# Fitting a nanobody to a helical face of a DUF892 protein

How does a binder cover greasy side chains without stranding the charged and polar groups between them? That is the problem on this mostly helical site of a DUF892 family protein from Flavobacterium sp., where leucine, methionine and phenylalanine lie among acids and histidines. None of these binders has been made or assayed, and every structure and outcome is computed.

Target: MITTKNNQPNQNKTDNSFQKHIESKNCNAFLDELIDIYNSEKNLNVTLPEMIKNAHDTETEKALTTHLKFTQEHIKRLEDFFVSINQPVN

Starting nanobody: QVQLQESGGGLVQPGGSLRLSCAASGSLSSYSLVGWYRQPPGKQREWVATIDSLGVAIYADSVKGRFAISRDNAKNTVYLQMNDLKPEDTAVYYCNANSVSSESWGQGTQVTVSS

Numbering is sequential along each chain, not by an antibody scheme. All mutations are in the binder, and each mutant is compared with the parent, the best design so far.

## 1. Asn98Phe

Asn98, in CDR3, rests against target Met51. The mutant's predicted affinity decreases. The ring keeps Met51 and also reaches target Thr60 and Leu64, so the added contact may not repay the loss of a small polar amide.

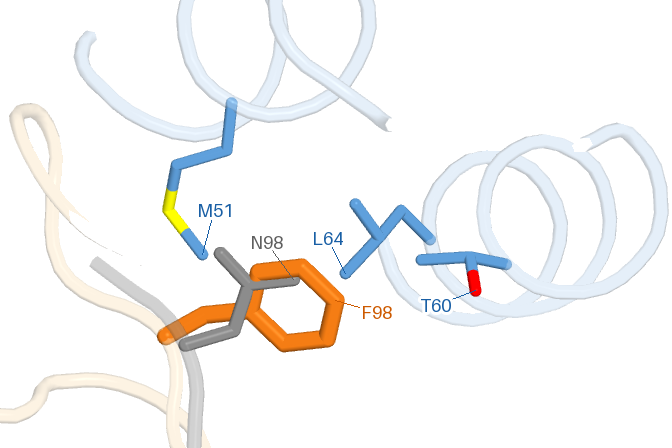
Asn98Phe beside target Met51, Thr60 and Leu64, with the old side chain gray, the new one orange and target residues blue. Dashes in these pictures mark polar contacts in a single prediction; only those that persist from model to model count as bonds in the text.

## 2. Ser29Leu and Val34Leu

Neither CDR1 residue has a lasting contact with the target. With both mutations, the binder is predicted to bind more readily, and it becomes the parent. Neither leucine engages the target, so the contacts offer no explanation; one or both may steady the loop.

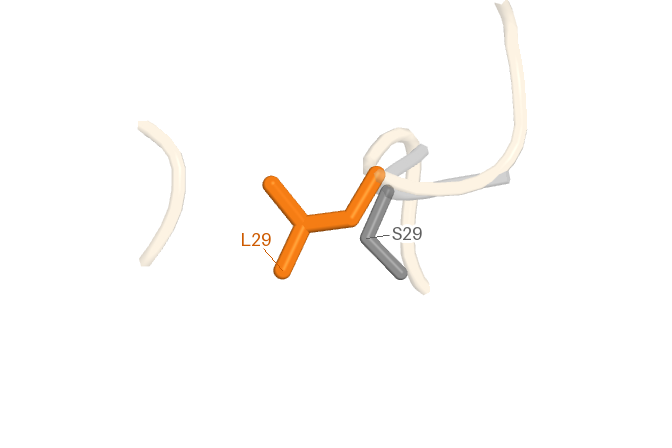
Ser29Leu, with no target residue near enough to draw.

## 3. Leu33Phe and Ser99Asp

Leu33, in CDR1, lies against target Leu48 and His67, while Ser99, in CDR3, grazes target Met51. Engineered into the parent, the pair greatly loosens predicted binding. No reliable complex emerges. The ring may crowd the helices, or the new charge may be unwelcome near this acidic target.

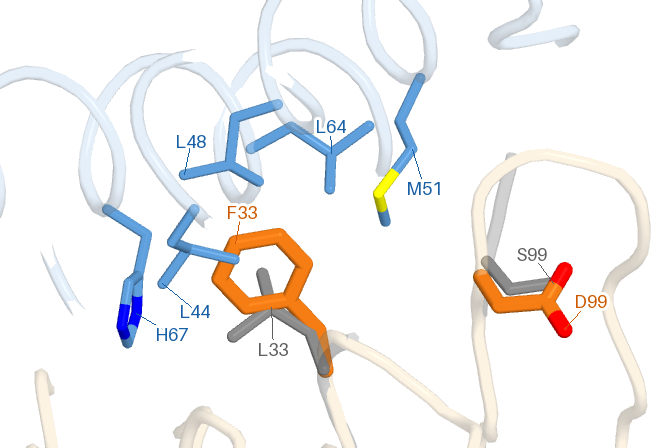
Leu33Phe and Ser99Asp overlaid on the parent's pose, near target Leu48, Met51 and His67.

## 4. Ser32Thr and Asp52Gly

Ser32, in CDR1, touches target Met51. Asp52, in CDR2, meets target Leu44 and sits near the like charge of target Glu41. The computed consequence is a large loss, with no dependable pose. Any relief from repulsion may be outweighed by a floppier loop or by threonine's extra methyl.

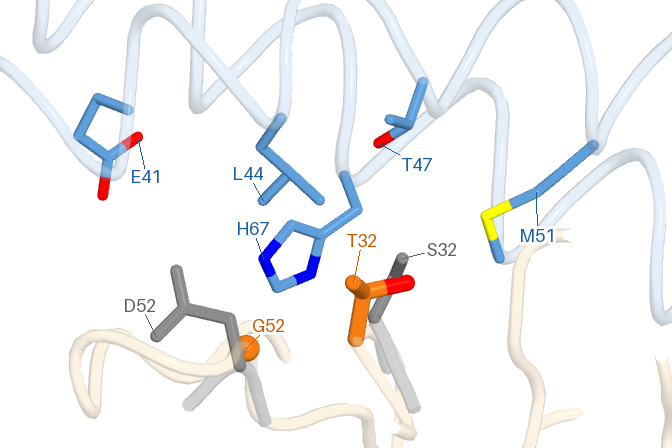
Ser32Thr and Asp52Gly overlaid on the parent's pose, near target Glu41, Leu44 and Met51.

## 5. Thr50His and Ile58His

In CDR2, Thr50 hydrogen-bonds to target His67, and Ile58 leans on target His67 and Phe70. Predicted affinity turns out far lower. His50 keeps the bond and adds target Ala63, His58 retains isoleucine's partners, and Leu33 gains target Leu44. However, framework Tyr37 loses target Thr60, and Trp47 loses its backbone hydrogen bond to target Glu59. The rings may be levering the framework away.

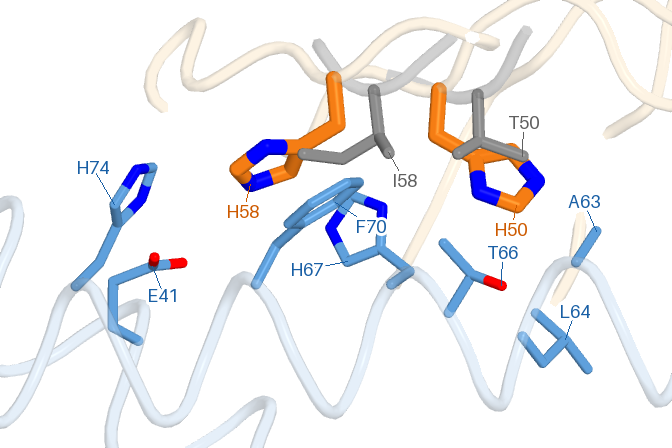
Thr50His and Ile58His beside target Ala63, His67 and Phe70.

## 6. Val100Gln and Glu103Asn

In CDR3, Val100 contacts target Thr47 and Glu50 and makes a backbone hydrogen bond to target Asn54; Glu103 brushes target Thr60. Introducing both mutations sharply lowers predicted affinity, leaving the pose uncertain. Losing valine's compact nonpolar surface is a plausible cause, though neither mutation is tried alone.

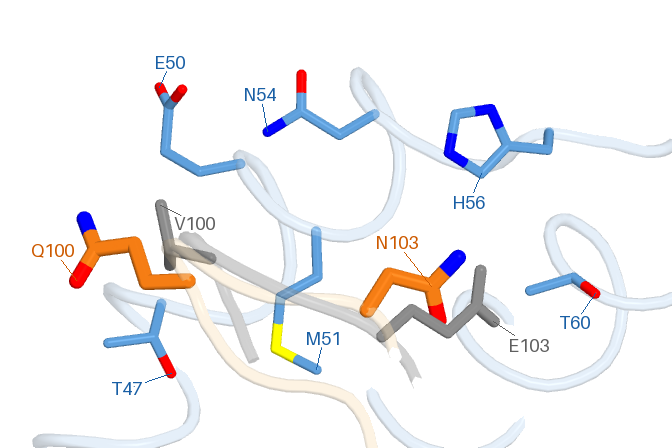
Val100Gln and Glu103Asn near target Thr47, Glu50, Asn54 and Thr60.

## 7. Asn98Ile

Here isoleucine replaces the amide beside target Met51. The mutant's predicted affinity falls steeply. Ile98 still touches Met51, and binder Leu33 now does too, so lost contact is not the cause. The loop may need asparagine's polarity or backbone preferences.

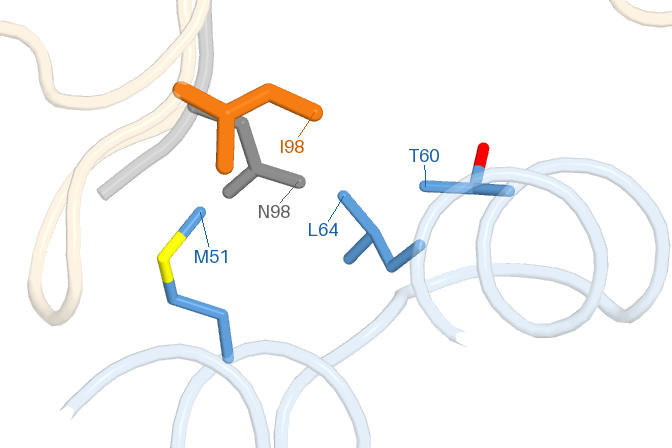
Asn98Ile beside target Met51, Thr60 and Leu64.

## 8. Val56Thr

Val56, in CDR2, only skims target Glu41, His67 and His74. With threonine, the binder is expected to bind much less readily. Thr56 meets target Phe70, but the pose shifts: binder Ser32 leaves target Met51 for Ser40, Asn43 and Leu44. Framework Tyr37 loses target Thr60, and Arg45 loses its salt bridge to target Asp57. The residues are similar in shape, which points to the hydroxyl as the disturbance.

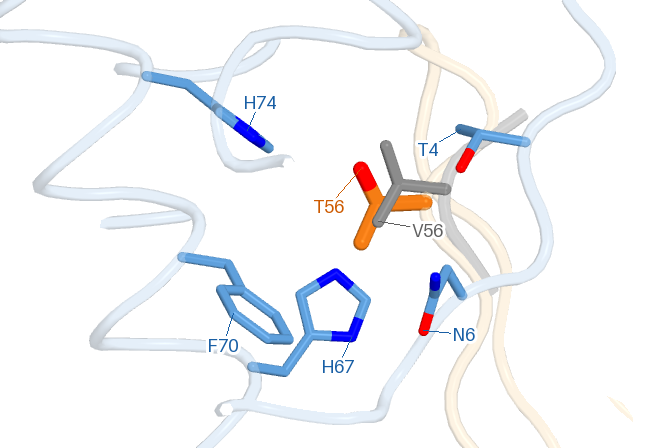
Val56Thr near target His67, Phe70 and His74, with the parent overlaid on the mutant's pose.

## 9. Glu103Asp

Glu103 makes glancing contact with target Thr60. Shortening it roughly preserves predicted binding, and the parent stays. Asp103 grazes target His56 instead, apparently trading one marginal contact for another at the same charge.

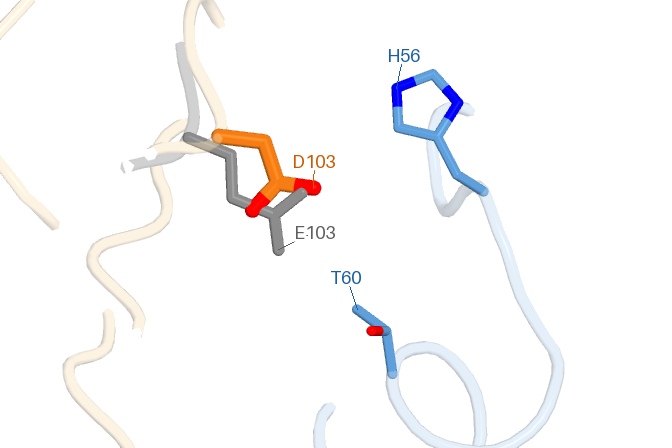
Glu103Asp near target His56 and Thr60.

## 10. Leu33Tyr

This mutation alone replaces the leucine lying against target Leu48 and His67. The predicted result is a heavy loss, and no trustworthy pose remains. Together with the Phe33 mutant, it suggests that this space takes an aliphatic side chain better than a ring.

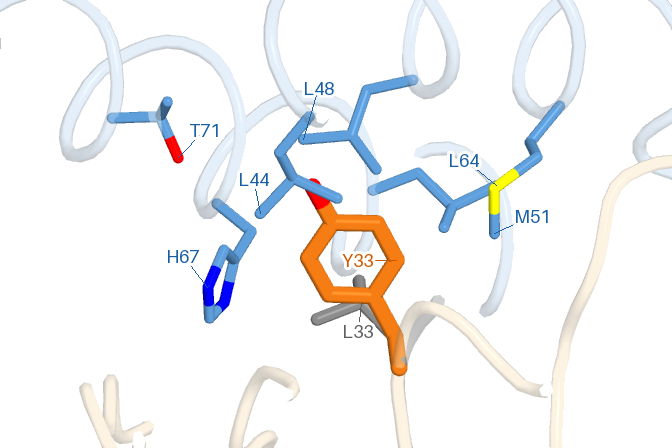
Leu33Tyr overlaid on the parent's pose, near target Leu48, Leu64 and His67.

## 11. Asn98Val

Valine, close to asparagine in size, takes its place beside target Met51. Computed affinity comes out far lower, without a settled pose. Bulk alone therefore seems an unlikely explanation at this position; what phenylalanine, isoleucine and valine all lack is the amide.

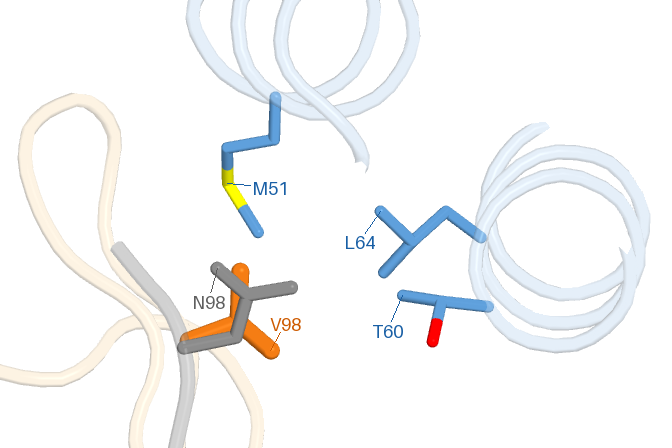
Asn98Val near target Met51, Thr60 and Leu64.

## 12. Thr50Asn and Ser99Trp

Thr50 hydrogen-bonds to target His67, and Ser99 sits at the fringe of target Met51. Introducing the pair greatly lowers predicted affinity, and the binder cannot be placed reliably. Asparagine may miss threonine's bonding geometry, or tryptophan may be too large.

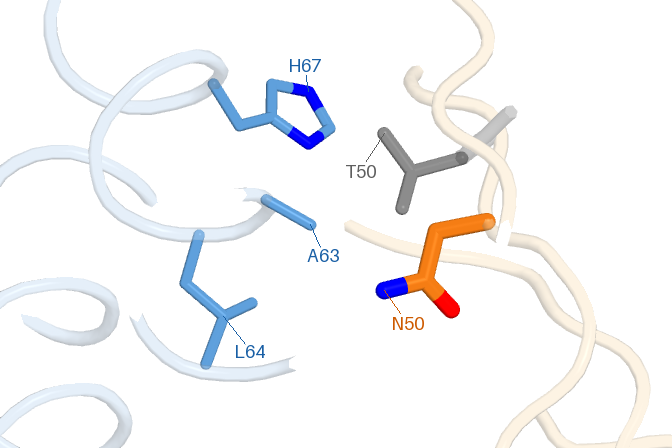
Thr50Asn near target Ala63, Leu64 and His67.

## 13. Ile51Leu

Ile51, in CDR2, scarcely reaches target His67. The mutant's predicted affinity increases, making it the new parent. Leu51 touches His67 just as lightly, so the contacts do not account for the gain. Moving the side-chain branch may help seat the loop.

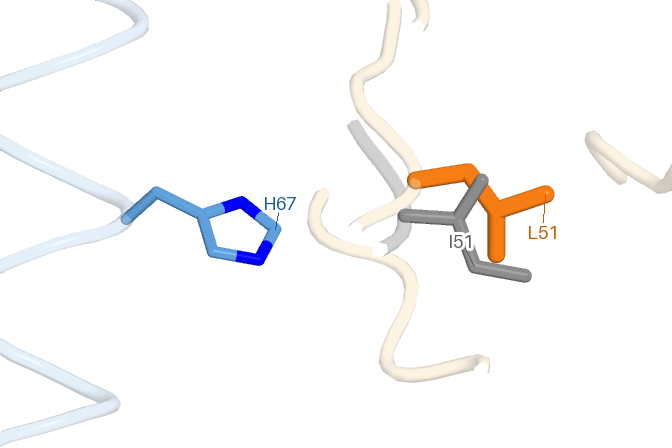
Ile51Leu near target His67.

## 14. Asn98Ile with Leu51 in place

Asn98 still rests on target Met51 in this parent. With isoleucine, the binder is predicted to bind less readily. Ile98 keeps Met51, while binder Leu33 gains target Ala63 and Trp47 settles against target Glu59. The penalty is milder than before, but again suggests that the amide matters.

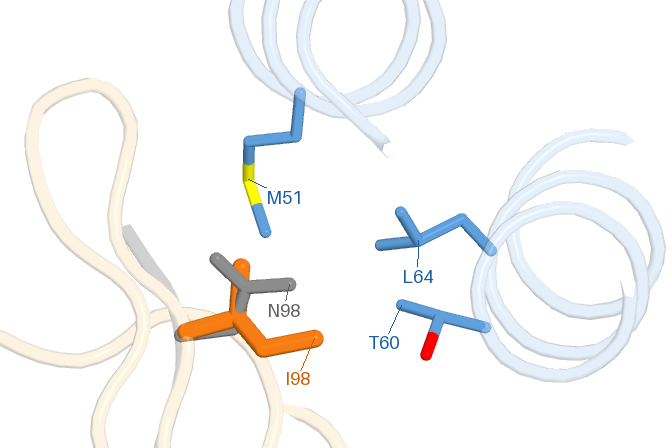
Asn98Ile beside target Met51, Thr60 and Leu64.

## 15. Asn98Ile and Glu103Asp

Asn98 contacts target Met51, and Glu103 brushes target His56 and Thr60. Together, the mutations loosen predicted binding severely, although Ile98 adds target Leu64 and Asp103 presses closer to His56. The loss exceeds that of Asn98Ile alone, so Glu103Asp, neutral earlier, may carry a cost in this setting.

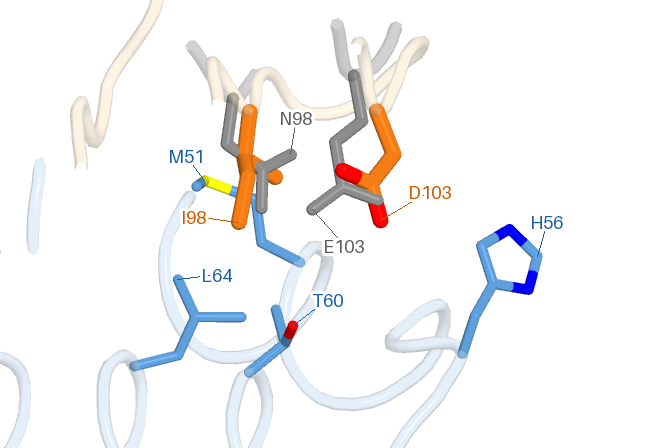
Asn98Ile and Glu103Asp near target Met51, His56, Thr60 and Leu64.

## 16. Leu54Ile and Ile58Leu

In CDR2, Leu54 covers target Ser40, Glu41 and Leu44, while Ile58 meets target His67 and Phe70. The computed consequence is a gain, and both mutations are carried forward. Ile54 keeps the same partners and Leu58 adds target Thr66. Binder Val56 now engages target Phe70, and framework Trp105 reaches target Thr60. Reshaping these side chains without changing their chemistry probably improves the fit, though neither can be credited alone.

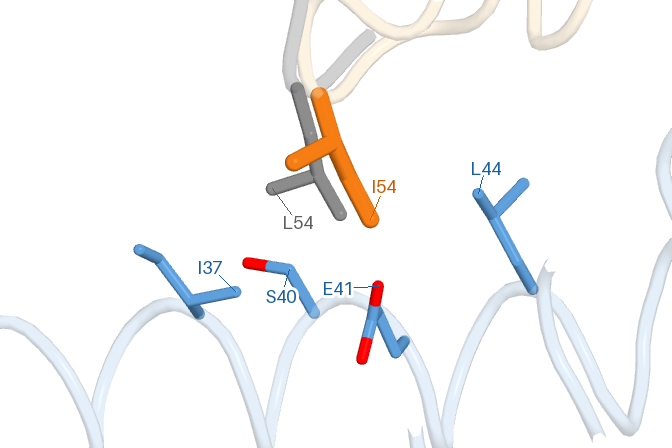
Leu54Ile beside target Ile37, Ser40, Glu41 and Leu44.

## 17. Leu58Trp

Leu58 spans target Thr66, His67 and Phe70. Predicted affinity with tryptophan turns out far lower, and no credible pose is found. The indole is probably too large for a spot that accommodates leucine and isoleucine.

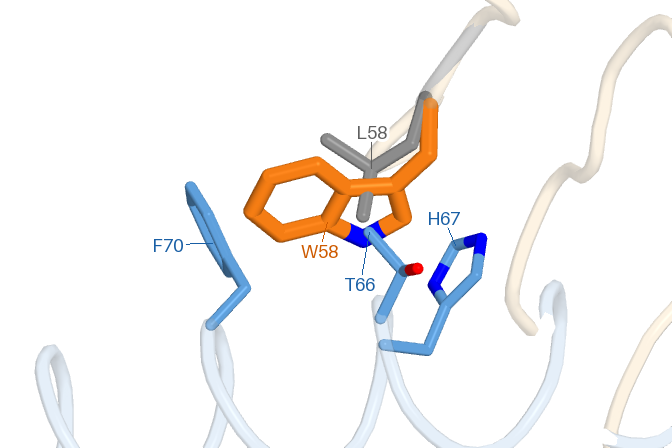
Leu58Trp overlaid on the parent's pose, near target Thr66, His67 and Phe70.

## The best design

Mutant 16 is the best overall, carrying Ser29Leu, Val34Leu, Ile51Leu, Leu54Ile and Ile58Leu. Its interface is modelled with confidence, and it is predicted to bind far better than the starting nanobody.

Final sequence: QVQLQESGGGLVQPGGSLRLSCAASGSLLSYSLLGWYRQPPGKQREWVATLDSIGVALYADSVKGRFAISRDNAKNTVYLQMNDLKPEDTAVYYCNANSVSSESWGQGTQVTVSS

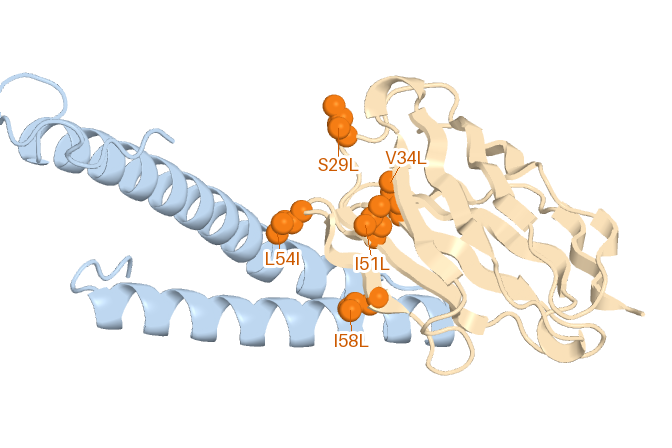
The whole final complex, with the target pale blue, the binder pale orange and side chains that differ from the start as orange spheres.

## What this target wants

The predictions favor medium-sized aliphatic side chains against the helices. Binder Leu33 covers target Ala63, Leu64 and His67; Ile54 covers target Ser40, Glu41 and Leu44; Val56 and Leu58 share target Phe70; and Val100 meets target Thr47 and Met51. Leucines at binder positions 29, 34 and 51 accompany predicted gains with little or no target contact.

They also favor keeping small polar residues: binder Thr50 bonded to target His67, Asn98 and Ser32 beside target Met51, and Asp52 against target Leu44. Only Asn98 among these is changed on its own, so its case is the strongest. The framework completes the modelled interface, with Arg45 pairing with target Asp57, Trp47 bonding through the backbone to target Glu59, and Tyr37 and Trp105 on target Thr60.

The predictions argue against rings at binder positions 33 and 58, nonpolar replacements at 98, a hydroxyl at 56, and changes that pull the framework off the target. Here they reward small adjustments of shape more than added bulk.